# A nanobody against the RNA-binding domain of ribonuclease 3

The target was the double-stranded RNA-binding (DRBM) domain of ribonuclease 3 from Nitratiruptor sp. The site comprised a polar stretch of strand and loop beside a largely hydrophobic helical surface.

Target sequence: DFKTALQEFTQAHYGITPTYKLLGSSGPDHKKEFEVAVLLHEETISTAKGRSKKAAQQEAAKEALKILKA

Starting nanobody (VHH): QVQLVETGGGLVQPGGSLRLSCTASGFTVSKHAMTWYRQAPGKQRELVAVIISIINKTNYTDSVRGRFTISRDNTKNMVYLQMNSLKPEDTAVYYCNVPGSGSWGQGTQVTVSS

All structures and outcomes described here were model predictions, untested by experiment. Residues are numbered sequentially along each chain, without an antibody numbering scheme, and mutations always refer to the binder.

At the start, the binder's CDR1 and CDR3 loops made backbone hydrogen bonds along the target's strand, E43 to T47. CDR2 reached from the target's E43 across L40 and Y14 to its helix end, I67 to A70. Each mutant was built on the current lead and compared with it.

## CDR1 and CDR2 between strand and helix

T35I with S53K was predicted to bind better and became the current lead. In CDR1, threonine 35 had only grazed the target's I67, whereas isoleucine packed against it, a natural hydrophobic pairing. In CDR2, lysine 53 kept serine's backbone hydrogen bond to the target's E43 and added positive charge near that acid. The binder's I52 also shifted from the target's I67 to I45.

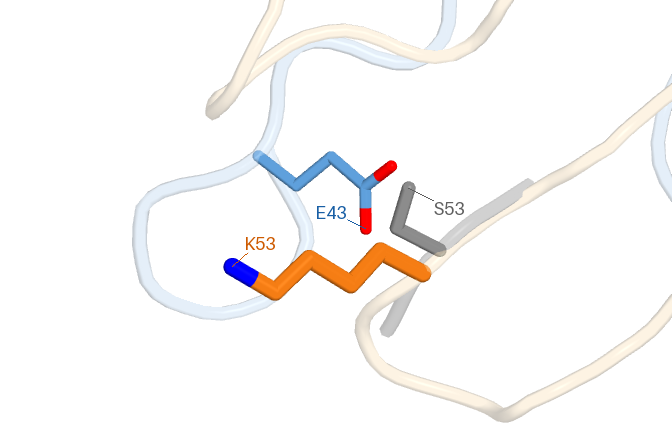
S53K beside the target's E43, with the old side chain gray, the new one orange and target residues blue. The close-ups each come from a single predicted structure, whose polar contacts are dashed; the text counts only contacts that most of the models share.

I52L with N59L, both in CDR2, was far inferior by the score. The binder's I52 had rested on the target's I45, while N59 had hydrogen-bonded to the backbone of its L68 and lain against A70. Leucine cannot make that side-chain bond, but the mutant had no reliable pose from which to judge either mutation.

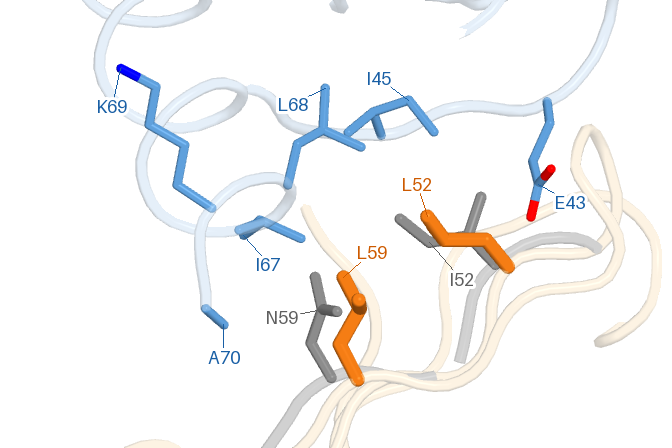
I52L and N59L with the target's E43, I45 and I67 to A70.

The CDR1 pair K31H and A33V made binding much less likely, by the model. Both positions kept their backbone bonds to the target's T44, but histidine lost the salt bridge that K31 had made in the current lead with the target's E42. Valine still touched the target's I45, while the binder's I52 no longer did, suggesting that the branched side chain crowded its neighbor.

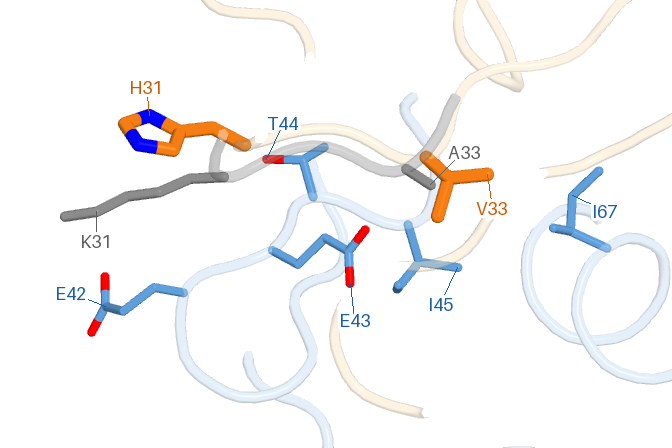
K31H and A33V with the target's E42 to I45 and I67.

K31R with K53Y was predicted to bind worse. Arginine preserved the salt bridge to the target's E42, and tyrosine the backbone bond to E43. However, the binder's A33 and I52 both came away from the target's I45. That looser packing, or the charge removed at position 53, may have been the cost.

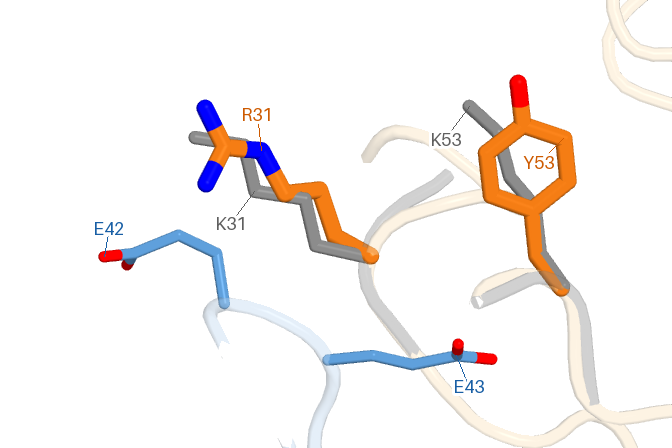
K31R and K53Y beside the target's E42 and E43.

A33L with V50F scored as far inferior. Each larger side chain extended its reach: leucine from the target's I45 to I67, and phenylalanine, in CDR2, from I67 to A70. Meanwhile the binder's H32, I35 and framework L47 lost their packing on the target's T44, I67 and A70, respectively. The added bulk apparently displaced contacts that already fitted.

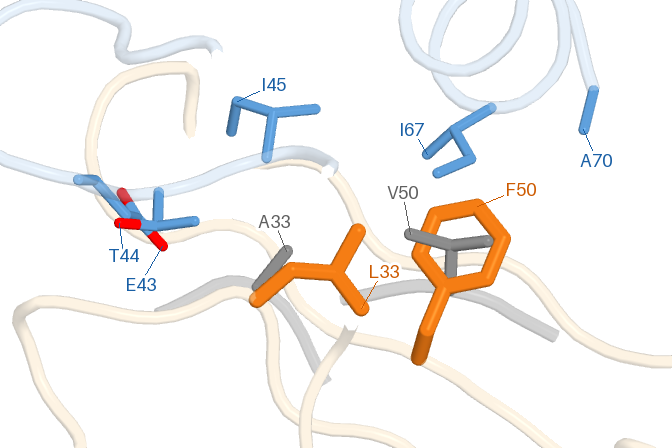
A33L and V50F with the target's E43 to I45, I67 and A70.

K53S, a lone reversion, was less likely to bind, by the model. The backbone bond to the target's E43 survived, but the binder's I52 lost its contact with the target's I45. Lysine therefore contributed in its own right. Attraction to the acidic E42 and E43 of the target would fit its advantage over both serine and the tyrosine mutant, although K53 showed no salt bridge.

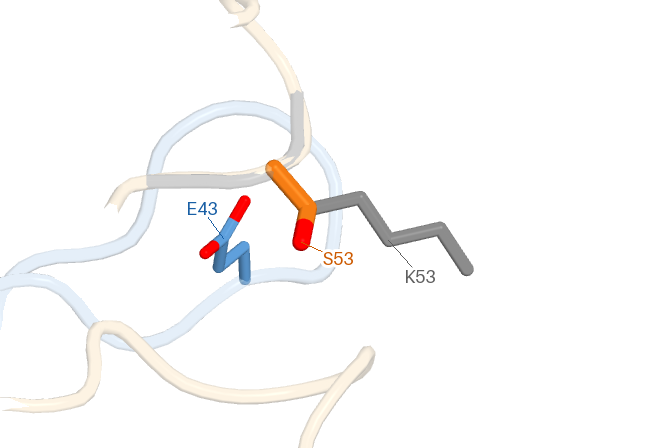
K53S next to the target's E43.

## CDR3 and the contacts around the target's I67

G100D, in CDR3, was predicted to bind far worse. Glycine had brushed the target's T44 and T47, and aspartate only brushed T47. Elsewhere, the binder's K31 lost its salt bridge, and V50 and I52 lost their hydrophobic contacts. Aspartate may have been too large here, or repelled by the target's nearby E63.

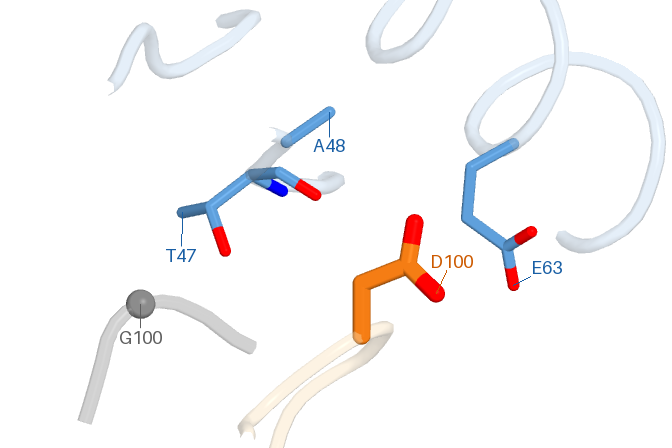
G100D with the target's T47, A48 and E63, the earlier binder laid onto the new pose.

Combining N59R with G100T also left the binder much less likely to bind, by the model. Arginine exchanged asparagine's hydrogen bond to the target's L68 backbone for one to A70. Threonine made only the same glancing contacts as glycine, and the binder's K31 again lost its salt bridge. These modest shifts did not fully explain so large a drop.

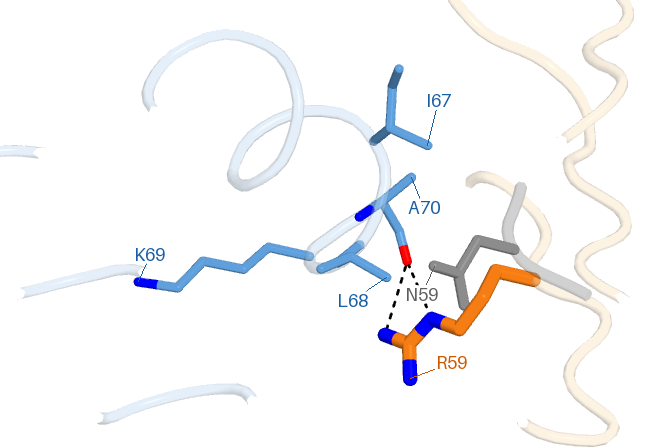
N59R beside the target's I67 to A70.

I35V with I52W was far inferior by the score. Valine, one carbon shorter, hardly reached the target's I67, and tryptophan lay on I67 and L68 instead of I45. The binder's V50 and L47 also lost their packing on the helix end. New contacts from its I54 and P99 evidently did not make up for the disturbed hydrophobic cluster.

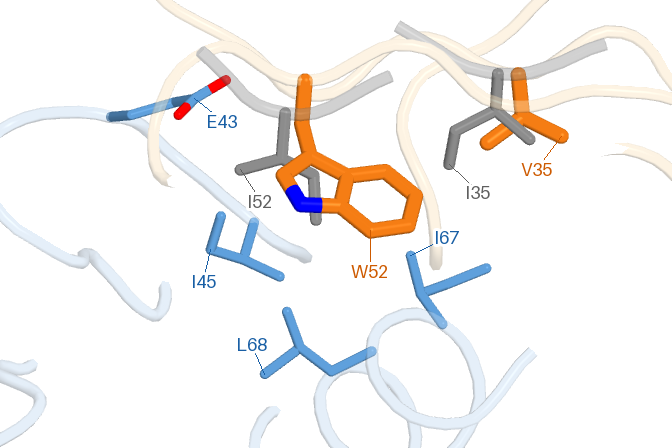
I35V and I52W with the target's E43, I45, I67 and L68.

P99D with G100A was predicted to bind better, and both mutations were carried forward. Proline had rested on the target's I45 and S46. Aspartate lay along T44, S46 and T47, polar neighbors that suit it, and formed a backbone-to-backbone hydrogen bond with T47. Alanine's methyl group reached the target's I67, as did the binder's I52 once more. The gain, which could not be assigned to either mutation alone, came despite lost salt bridges from the binder's K31 and R72 to the target's E42 and E43.

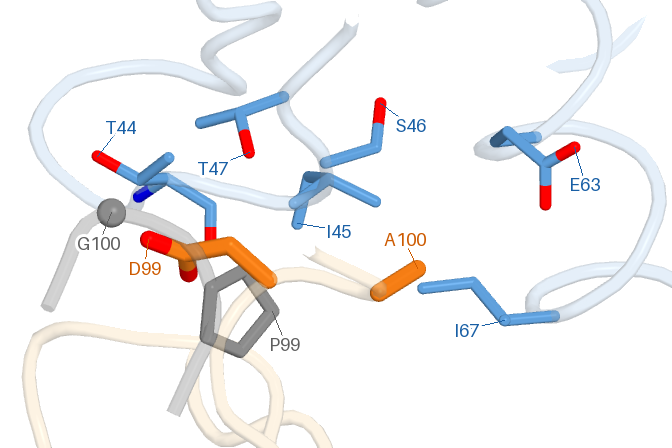
P99D and G100A with the target's T44 to T47, E63 and I67.

K31Y with V50T scored about the same, and the current lead was retained. Tyrosine kept the backbone bond to the target's T44, and K31 by now had no salt bridge to lose. Threonine, close to valine in shape, still packed against the target's I67.

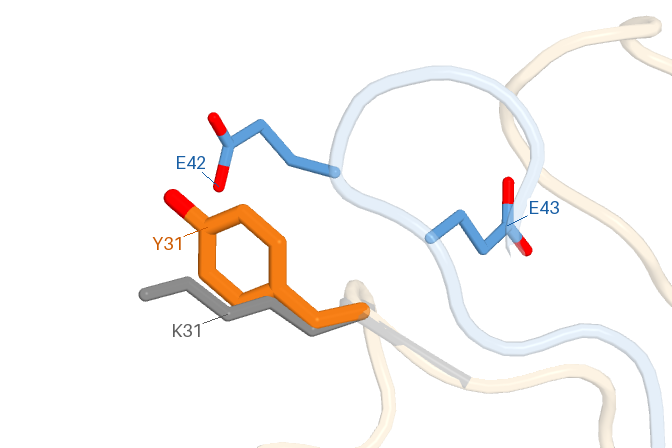
K31Y near the target's E42 and E43.

## The CDR2 tip and the two ends of the strand

I55V with N59L was much less likely to bind, by the model, which found no dependable pose. In the current lead, I55 had contacted the target's Y14, and N59 its A70. Both mutants containing N59L had now lacked a convincing pose, which cast suspicion on leucine there, though it was never tried alone.

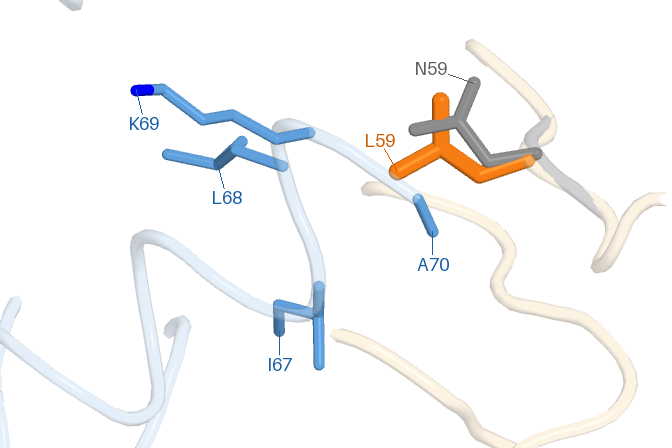
N59L with the target's I67 to A70, the mutant laid onto the earlier design's pose.

I54F with I55F was predicted to bind far worse. Isoleucine 54 had packed against the target's L40 and E43; phenylalanine spread over Y14, I16, L40 and H41 while keeping the backbone bond to E43. Position 55 stayed on the target's Y14, but the binder's K57 lost its hydrogen bond to the target's L68 backbone. Two adjacent rings may have strained the loop, though the contacts gave no clear cause.

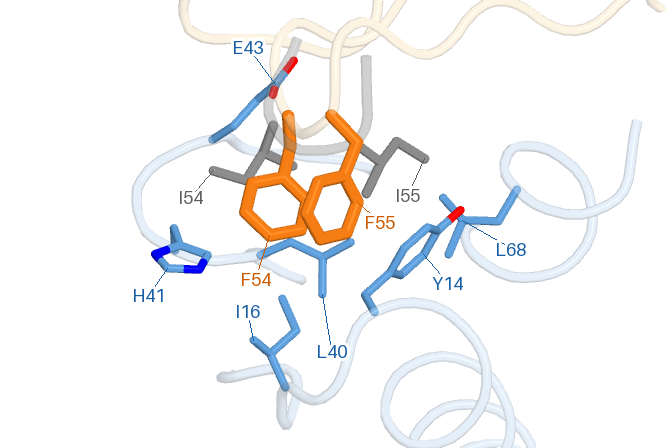
I54F and I55F with the target's Y14, I16, L40, H41, E43 and L68.

I54V with D99E proved far inferior by the score. Valine kept isoleucine's contacts and added the target's H41. Glutamate gave up packing on the target's T44 and T47, touched I67 and brought its charge close to E63. Repulsion from that acid, which the shorter aspartate avoided, was the more plausible explanation.

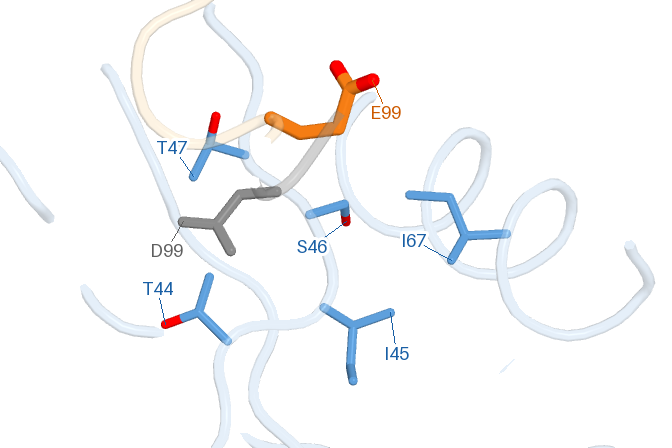
D99E with the target's T44 to T47 and I67.

## The rim of the site

S30H with K57I left predicted binding essentially unchanged, and neither mutation was kept. Position 30, in CDR1, only skimmed the target's E43 with either side chain. In CDR2, isoleucine gave up lysine's hydrogen bond to the target's L68 backbone and made slight contact with Y14 and L68. The binder's I55 gained packing on the target's L40, perhaps offsetting that loss.

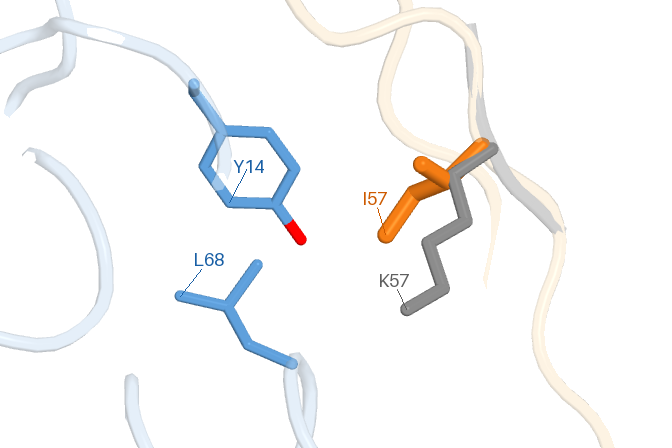
K57I beside the target's Y14 and L68.

S30T with H32F was inferior by the score. Threonine remained marginal to the target's E43, and phenylalanine packed on T44 as histidine had. The losses lay elsewhere: the binder's D99 lost its contact with the target's T44 and its backbone bond to T47, and I52 left the target's I67. The larger ring may have nudged CDR3 off the strand.

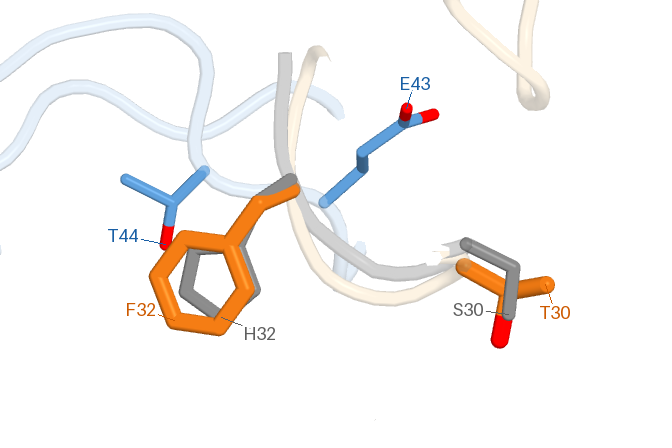
S30T and H32F with the target's E43 and T44.

K57L was predicted to bind better and became the current lead. Leucine traded lysine's hydrogen bond to the target's L68 backbone for hydrophobic packing against that residue, while the binder's I55 replaced I54 on the target's L40. Isoleucine had only grazed the same target leucine, so shape probably mattered as well as hydrophobicity.

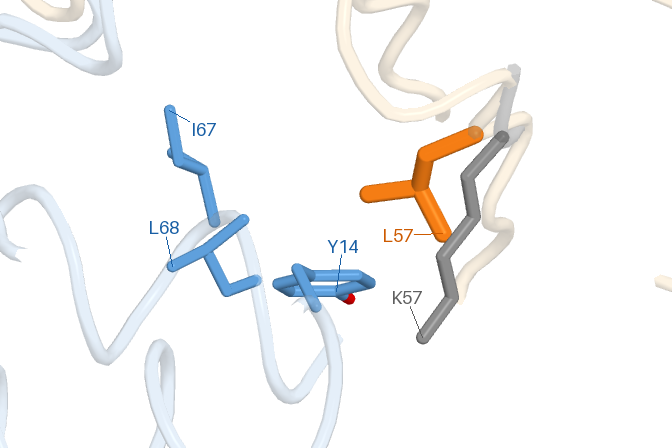
K57L with the target's Y14, I67 and L68.

## What the target wants from a binder

The best design carried T35I, S53K, K57L, P99D and G100A. It was predicted to bind far better than the starting nanobody, with a confidently modelled interface.

Final sequence: QVQLVETGGGLVQPGGSLRLSCTASGFTVSKHAMIWYRQAPGKQRELVAVIIKIINLTNYTDSVRGRFTISRDNTKNMVYLQMNSLKPEDTAVYYCNVDASGSWGQGTQVTVSS

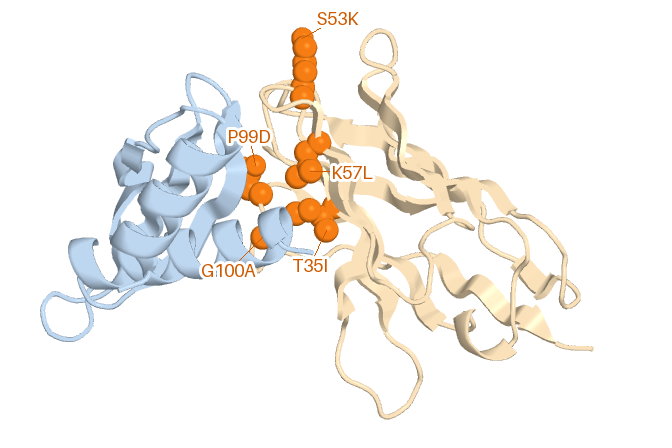
The whole final complex, target pale blue and binder pale orange, with side chains that differ from the start as orange spheres.

Along the strand, the predictions favored backbone hydrogen bonds: from binder positions 31 and 33 to the target's T44, from 53 and 54 to E43, and from 99 to T47. The preferred side chains were histidine at 32, alanine at 33, lysine at 53, and aspartate at 99 paired with alanine at 100. Position 31 appeared more permissive once its salt bridge was gone.

On the hydrophobic surface, they favored medium-sized aliphatic side chains: the binder's I35, L47 and V50 around the target's I67, I52 on I45, I55 on Y14 and L40, and L57 on L68. Asparagine at 59 supplied a polar contact to the helix end.

The predictions disfavored aspartate at 100 and, with less certainty because the mutations came in pairs, glutamate at 99, leucine at 59, and extra bulk at 33, 50, 52, 54 and 55. A binder for this site should, by the model, preserve the backbone pairing, cover the hydrophobic patch without crowding it, and keep negative charge away from the target's E63.